The site on this RelE/ParE family toxin, from a Bacteroidota type II toxin-antitoxin system, poses a problem of mixed chemistry. Its largely helical surface sets leucine, isoleucine and methionine side chains among charged and amide groups, so a binder has to cover nonpolar atoms without stranding the polar ones beside them.

The target sequence is: MDGKEIRWSLKAIQDKIAILDYWMNRNKSKAYSQKLDRLFDRALNSAARNPASGKKTDYRNVRIRIVSHYLIFYLIQEKHIEVVRILDSRRNLSSLNL

The starting design is an 80-residue minibinder: MTIDELIEKINNPEIKKVLKRAFRIVRKYFDINEKTEYIIKKLLKEIIEAPKNIQYIIELLQQILKILFSGKYIKEEKKQ

Predicted complex (target, then binder):
């Protein structure tokens, strides 16, 4: 199985930065944000190797990997996966469409 | 030029906004050493000079963010 390239939408980058910013400010420390960043990377590397193993959504080629309480939404493309959003599952999203 | 001055030269406002936020966060908790600063400035200059390919610019942005949050580069406090 080919390992797909990982690409990021700008919106997903903004999502991640907001999450890391939140935890740095809340904890007054970078440690958990660095851990989260590593966990996001590990989950996405796993998804790149096995894209169809993520949780299904209502969108045909969009899957989810879960890290802590965050949902990483990625779009499966021919030669890459694209990270499209990272959302907080505890927000009780009304139209999560899983 | 400083990192801040280079960020201000970036034409894409959303890229600029992300970088400003990332550096504000990072500077709060550790100093960027001289070697890391050099690498970051080189990447920022590439973003400024290559506005034609948004995907390439996003890849350069990701490299900068990886440096800032990974802790893999030499971030030791070797100034005294």
């Amino acid at each position: 199985m080919d390992g797909k390239e990982i690409r990021w939408s700008l919106k997903a980058i903004q999502d991640k930065i907001a999450i890391l910013d939140y935890w740095m400010n809340r904890n007054k420390s970078k440690a958990y944000s660095q851990k989260l960043d590593r966990l996001f990377d590990r989950a996405l590397n796993s998804a790149a190797r096995n894209p169809a193993s993520g949780k299904k959504t209502d969108y045909r080629n969009v899957r989810i990997r879960i890290v802590s309480h965050y949902l990483i939404f990625y779009l499966i493309q021919e030669k890459h996966i694209e990270v499209v959003r990272i959302l907080d599952s505890r927000r009780n999203l009304s139209s999560l469409n899983l | 030029m400083t990192i801040d001055e280079l960020i201000e030269k970036i034409n894409n406002p959303e890229i600029k906004k992300v970088l400003k936020r990332a550096f504000r966060i990072v500077r709060k908790y550790f100093d960027i050493n001289e070697k890391t600063e050099y690498i970051i400035k080189k990447l920022l200059k590439e973003i400024i000079e290559a506005p034609k390919n948004i995907q390439y610019i996003i890849e350069l942005l990701q490299q900068i963010l990886k440096i800032l949050f990974s802790g893999k580069y030499i971030k030791e406090e070797k100034k005294q």

All structures and effects on binding described here come from computation, not experiment.

The binder meets the toxin mainly through its second and fourth helices. Helix 2 runs from the target's Leu10 past Asp21 to Met24 and Lys28, while helix 4 lies against the target's Trp8, Ile13, Ile17 and Leu20. Every mutation below is in the binder.

With tyrosine 29 to phenylalanine and serine 70 to glycine both present, the binder's hold on the target is predicted to loosen. On helix 2, Phe29 still rests against the target's Met24 and Lys28 but lacks the hydroxyl that bonds to the Met24 backbone. Loop position 70 only grazes the target's Gln34 either way. The two effects cannot be separated here, and the starting design stays.

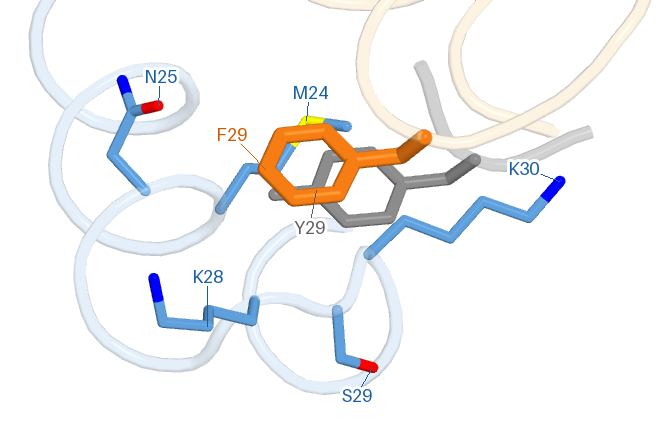
Tyrosine 29 to phenylalanine near the target's Met24 and Lys28, with the old side chain gray, the new one orange and target residues blue. In every panel, a dashed line is a polar contact in that particular model; the text counts only contacts that most of the models share.

The variant with isoleucine 58 to phenylalanine and phenylalanine 69 to tryptophan, modelled with the target, seems a far weaker binder and is dropped. On helix 4, Phe58 reaches the target's Ser9 and Leu10, while Trp69 keeps the old contacts with its Ile17, Leu20, Met24 and Gln34. The added bulk may fit poorly, but the contacts do not explain the loss.

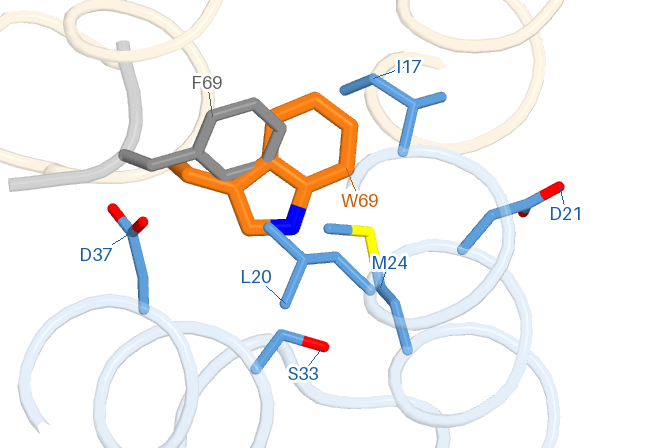
Phenylalanine 69 to tryptophan beside the target's Ile17, Leu20 and Met24.

Built from the starting design, the variant with tyrosine 29 to phenylalanine and glutamine 62 to histidine is the stronger predicted binder. His62, on helix 4, preserves the packing against the target's Trp8 and Ile13 and adds a hydrogen bond to its Lys16, as a neutral imidazole can by accepting one from lysine. Phe29 again gives up its backbone bond, so histidine is the likelier source of the gain. Both mutations are carried forward.

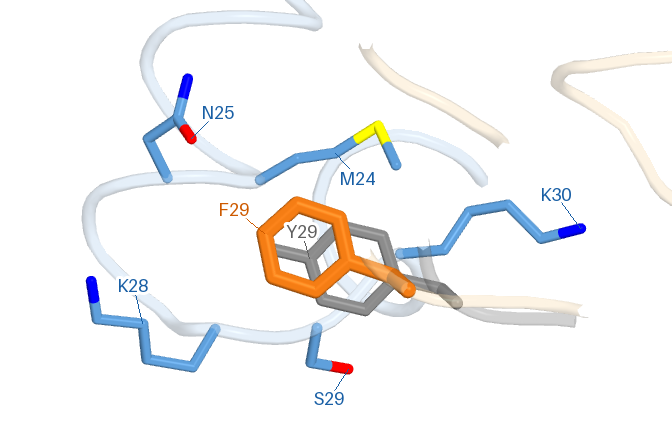
Tyrosine 29 to phenylalanine among the target's Met24, Asn25 and Lys28.

After phenylalanine 29 to tyrosine and alanine 50 to asparagine, the modelled interface is plausibly about as stable as before. Tyr29 restores the bond to the target's Met24 backbone and touches its Ser29, while loop position 50 makes no lasting contact. That bond appears to be worth little, perhaps because water serves the hydroxyl equally well. Neither mutation is kept.

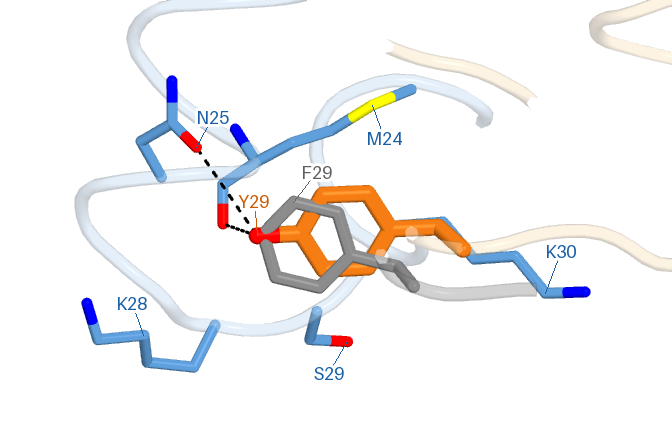
Phenylalanine 29 to tyrosine beside the target's Met24, Lys28 and Ser29.

Given glutamate 14 to glycine and valine 26 to glutamate, the binder's grip is expected to stay much the same. Gly14 gives up packing against the target's Leu10, and Glu26 loses a glancing contact with its Met24. Both helix 2 positions look peripheral, and the best design so far is unchanged.

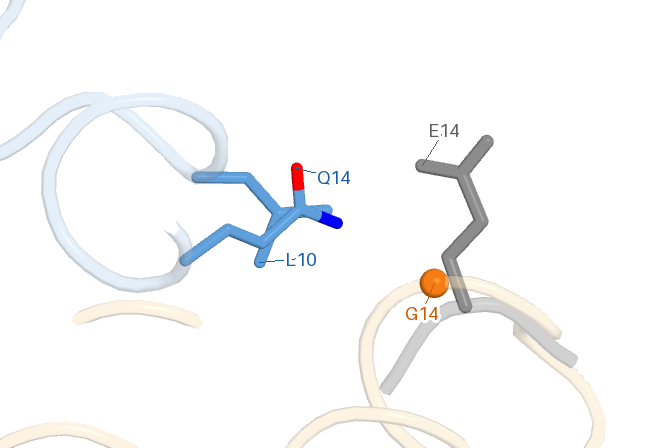
Glutamate 14 to glycine near the target's Leu10 and Gln14.

Modelled in the complex, the variant with arginine 21 to tryptophan and isoleucine 25 to leucine appears to bind more strongly. On helix 2, Trp21 trades a salt bridge with the target's Asp21 for a hydrogen bond and packing there, while still covering its Ile17 and Ala18. An indole plausibly suits this spot by offering a broad nonpolar face together with an NH donor. Leu25 keeps isoleucine's partners, the target's Asp21 and Met24. Both mutations are adopted, their separate shares unknown.

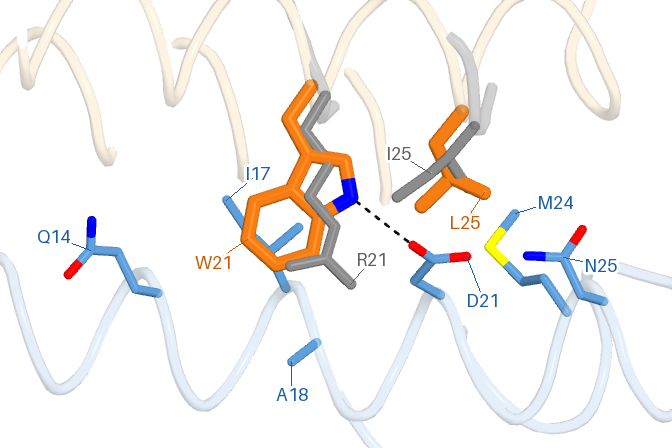
Arginine 21 to tryptophan and isoleucine 25 to leucine along the target's Ile17, Ala18, Asp21 and Met24.

Made from that design, the variant with phenylalanine 29 to valine and phenylalanine 69 to glutamine is predicted to bind far more weakly. Val29 reaches the target's Met24 but no longer its Lys28 or Ser29. Gln69 gains contacts with the target's Lys30 and Ser33 yet leaves Met24, and the binder's Trp21 loses its hydrogen bond. Polar contacts seem a poor exchange for two aromatic rings around the methionine, and the variant is set aside.

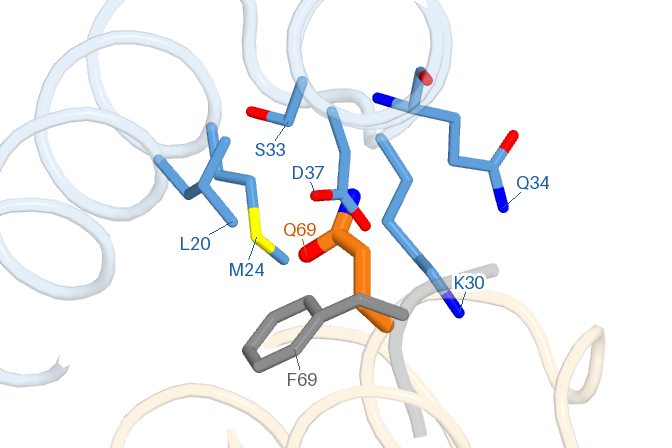
Phenylalanine 69 to glutamine among the target's Leu20, Met24, Ser33 and Gln34.

Following leucine 61 to lysine and leucine 65 to methionine, the computed interface is plausibly far less stable, and both are discarded. The original helix 4 leucines cover the target's Ile13 and Ile17, respectively. The variant cannot be placed reliably, so its contacts are unknown. Forcing a charge against isoleucine could be costly, though the methionine may also contribute.

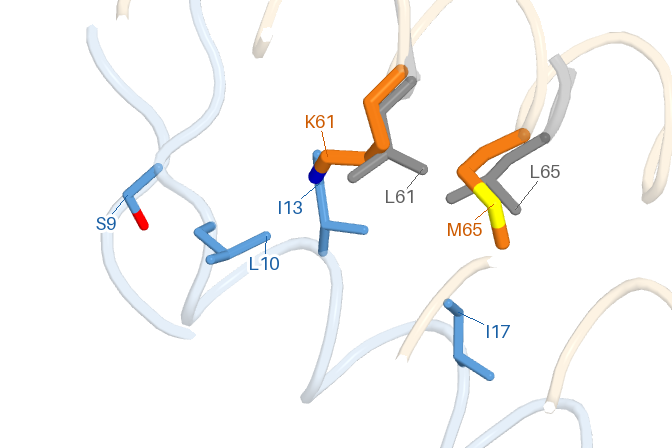
Leucine 61 to lysine and leucine 65 to methionine, laid onto the earlier design's pose near the target's Ile13 and Ile17.

With phenylalanine 29 to tryptophan and phenylalanine 30 to glycine in place, the predicted hold is about the same. Trp29 retains the target's Met24 and Lys28 but not Ser29, and Gly30 gives up the loop's contacts with the target's Met24, Lys30 and Gln34. Either the binder's Phe30 adds little or the larger ring next door compensates. Neither mutation goes forward.

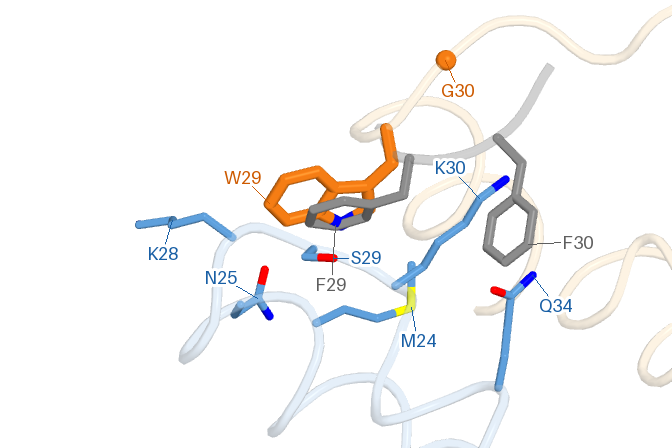
Phenylalanine 29 to tryptophan and phenylalanine 30 to glycine around the target's Met24, Lys28, Lys30 and Gln34.

The variant with leucine 25 to glutamine and phenylalanine 29 to tryptophan looks, as modelled, a much weaker binder and is not kept. Gln25 stays against the target's Asp21 but loses Met24, and the bond from the binder's Trp21 to that aspartate disappears. Since Trp29 is tolerated in the previous variant, suspicion falls on placing a polar amide where leucine covers methionine.

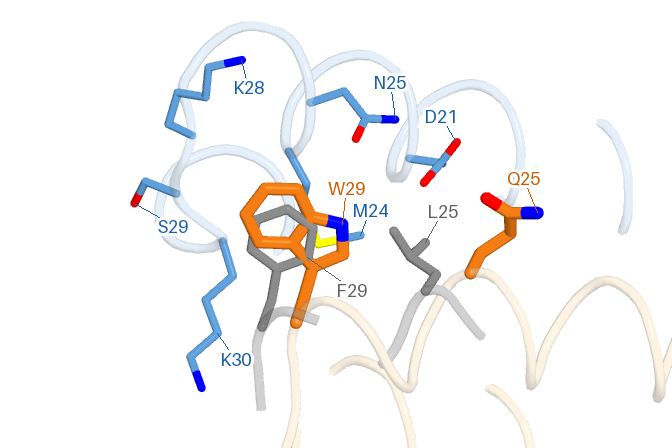
Leucine 25 to glutamine and phenylalanine 29 to tryptophan beside the target's Asp21, Met24 and Lys28.

Introducing tryptophan 21 to phenylalanine and phenylalanine 30 to leucine into the best design so far gives a far weaker predicted binder, which is dropped. Phe21 has no donor for the target's Asp21 and no longer reaches its Ala18. Leu30 retains only the target's Lys30. The earlier tolerance of glycine at 30 points toward the lost indole, although neither mutation is tested alone.

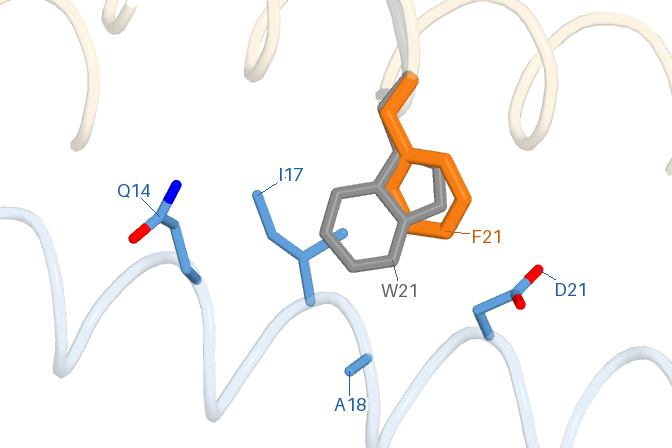
Tryptophan 21 to phenylalanine over the target's Ile17, Ala18 and Asp21.

The modelled interface after valine 18 to isoleucine and leucine 25 to methionine is plausibly less stable. Both helix 2 residues keep their partners, with Ile18 adding the target's Leu10 and Met25 its Ile17. These extra contacts do not account for the decline, though ordering a flexible methionine may carry a cost. Val18 and Leu25 stay in the binder.

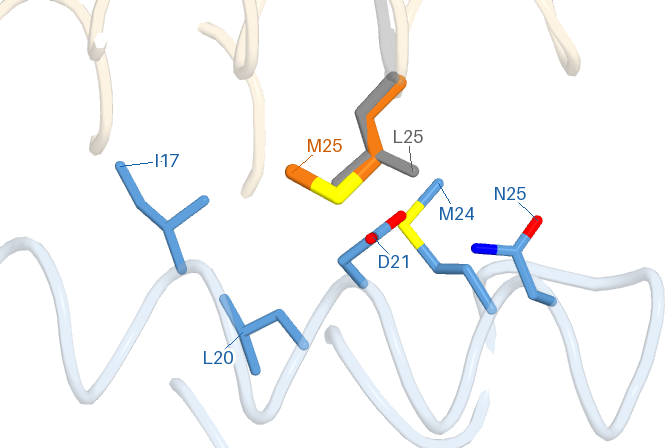
Leucine 25 to methionine near the target's Ile17, Asp21 and Met24.

When isoleucine 58 to serine and serine 70 to aspartate are present, the hold is expected to loosen, so neither is retained. Position 58 skims the target's Trp8, Leu10 and Ile13 before and after, and position 70 shifts from brushing its Asp37 to brushing Gln34. Such faint contacts give no clear cause. Lost nonpolar bulk and a new charge near an aspartate are both possibilities.

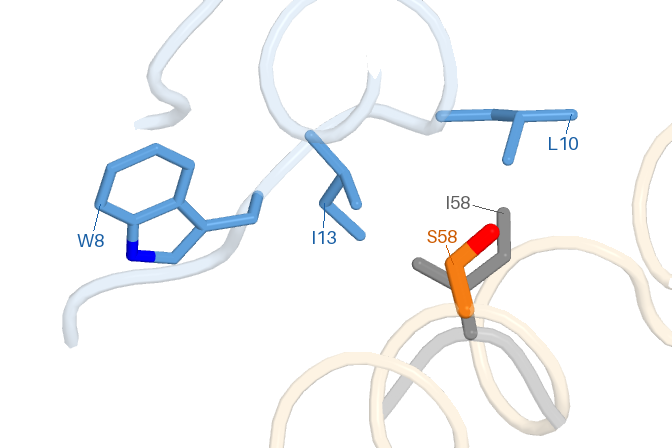
Isoleucine 58 to serine near the target's Trp8, Leu10 and Ile13.

In its modelled complex, the variant with glutamate 14 to alanine and leucine 65 to glutamine seems to bind far more weakly and is set aside. Gln65 forms hydrogen bonds to the target's Lys16 and Asp37, but the binder shifts, losing contacts from its Ile15, Trp21 and Leu25 to the target's Leu10, Asp21 and Met24, respectively. Position 14 has already tolerated glycine, so the likelier cause is an amide pressed against the target's Ile17 and Leu20.

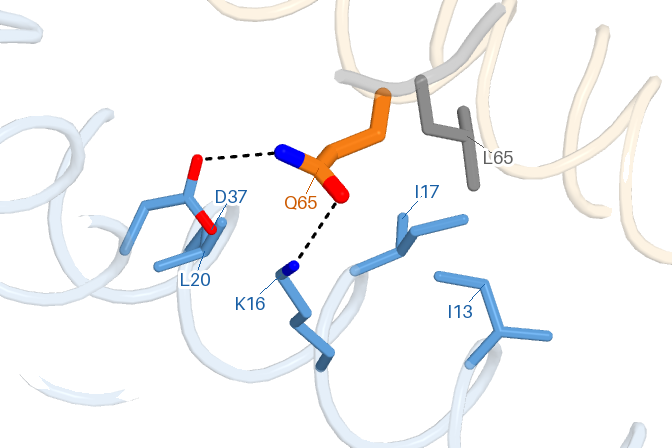
Leucine 65 to glutamine among the target's Lys16, Ile17, Leu20 and Asp37.

Derived from the same best design so far, the variant with phenylalanine 30 to methionine and leucine 65 to alanine is by far the weaker predicted binder. Met30 touches only the target's Lys30, and Ala65 is too short to reach its Ile17. A new hydrogen bond from the binder's Gln55 to the target's Arg7 does not make up the difference. Position 65 appears to need nonpolar bulk, and the variant is discarded.

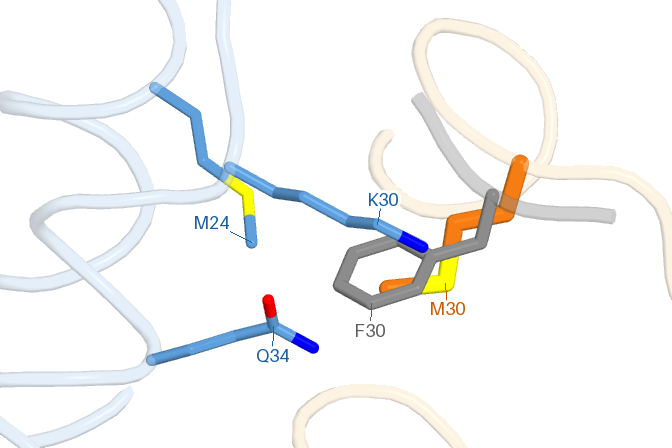
Phenylalanine 30 to methionine beside the target's Met24, Lys30 and Gln34.

After phenylalanine 30 to leucine and phenylalanine 69 to tyrosine, the computed interface is plausibly much less stable. Tyr69 still covers the target's Leu20 and Met24, but both mutated positions lose its Gln34. Hydrogen bonds from the binder's Trp21 and Lys28 to the target's Asp21 and Asn25 also vanish. The added hydroxyl may disturb the fit, though Leu30 could share the blame. Both phenylalanines stay.

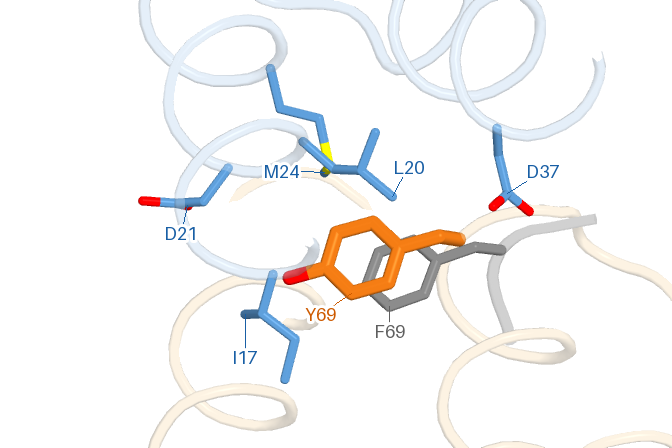
Phenylalanine 69 to tyrosine near the target's Leu20, Asp21 and Met24.

Provided alanine 22 to isoleucine and leucine 65 to phenylalanine are present, the binder's hold is predicted to tighten. Ile22 reaches from helix 2 to the target's Ile17, where alanine makes no lasting contact. Phe65 keeps that same partner and spreads onto the target's Lys16 and Leu20. Together they plausibly bury this nonpolar patch more fully from both helices, and they are carried forward as a pair.

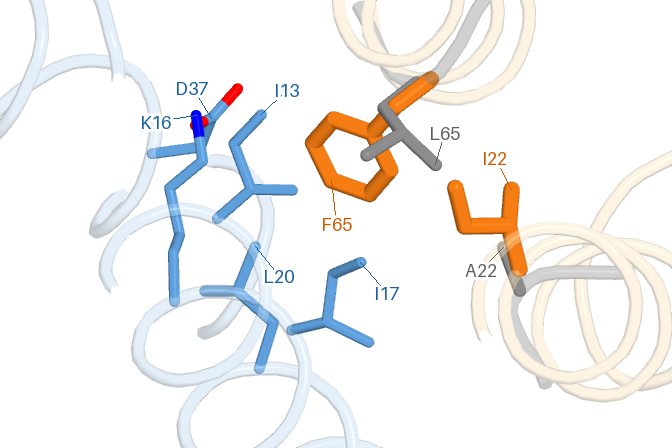
Alanine 22 to isoleucine and leucine 65 to phenylalanine around the target's Lys16, Ile17 and Leu20.

The variant with aspartate 31 to methionine and glutamine 55 to glutamate, modelled with the target, seems no different as a binder and is not adopted. Loop position 31 has no steady partner in either form. On helix 4, Glu55 turns a packing contact with the target's Arg7 into a salt bridge, whose attraction may be offset by the cost of shedding water.

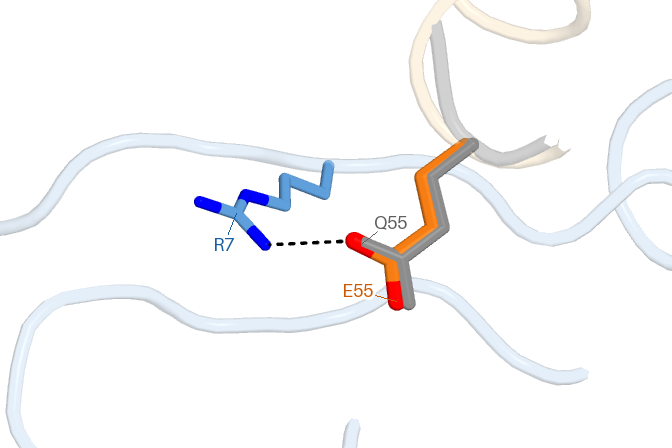
Glutamine 55 to glutamate beside the target's Arg7.

Built on the best design so far, the variant with isoleucine 15 to leucine and isoleucine 58 to proline is the weaker predicted binder and is dropped. Both positions lose their packing against the target's Leu10, and the binder's Phe30 leaves the target's Met24. Uncovering that leucine is a plausible cause, and proline, lacking a backbone NH, may also strain helix 4.

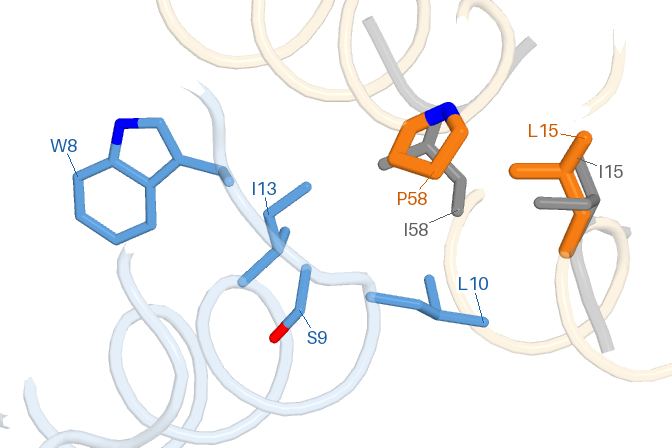
Isoleucine 15 to leucine and isoleucine 58 to proline near the target's Trp8, Leu10 and Ile13.

The best design overall combines arginine 21 to tryptophan, alanine 22 to isoleucine, isoleucine 25 to leucine, tyrosine 29 to phenylalanine, glutamine 62 to histidine and leucine 65 to phenylalanine. Its interface is modelled with confidence, and it is predicted to bind far better than the start.

Its sequence is: MTIDELIEKINNPEIKKVLKWIFRLVRKFFDINEKTEYIIKKLLKEIIEAPKNIQYIIELLHQIFKILFSGKYIKEEKKQ

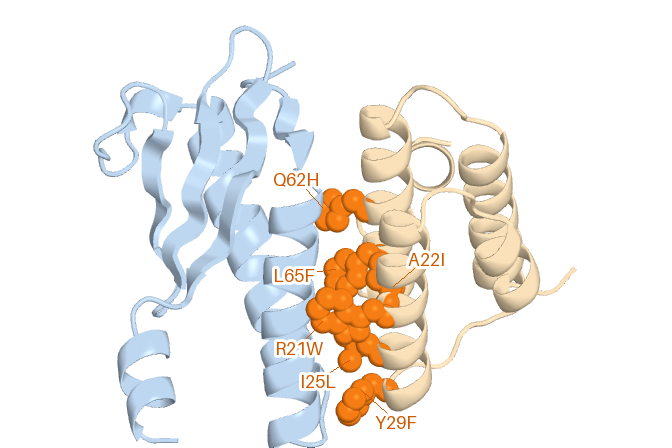
The whole final complex, with the target pale blue, the binder pale orange and side chains that differ from the start as orange spheres.

The predictions favor a binder that covers the target's Ile13, Ile17, Leu20 and Met24 with well-fitted nonpolar side chains: isoleucine at binder position 22, leucines at 25 and 61, and phenylalanines at 65 and 69. They also favor an aromatic ring at 29 and isoleucines at 15 and 58 over the target's Leu10. Beside the target's charges, the preferred binder residues both pack and form a hydrogen bond, as Trp21 does with the target's Asp21, and as His62 does by resting on its Trp8 and Ile13 while bonding to Lys16. Binder positions 14, 26, 31, 50 and 55 appear more permissive.

Because the mutations come in pairs, these single-position preferences remain inferences. With that caution, the predictions argue against polar side chains at 25, 61, 65 or 69, small ones at 29 or 65, phenylalanine at 21, anything larger than phenylalanine at 69, and proline at 58. They give little reason to trade nonpolar coverage for an extra hydrogen bond or salt bridge.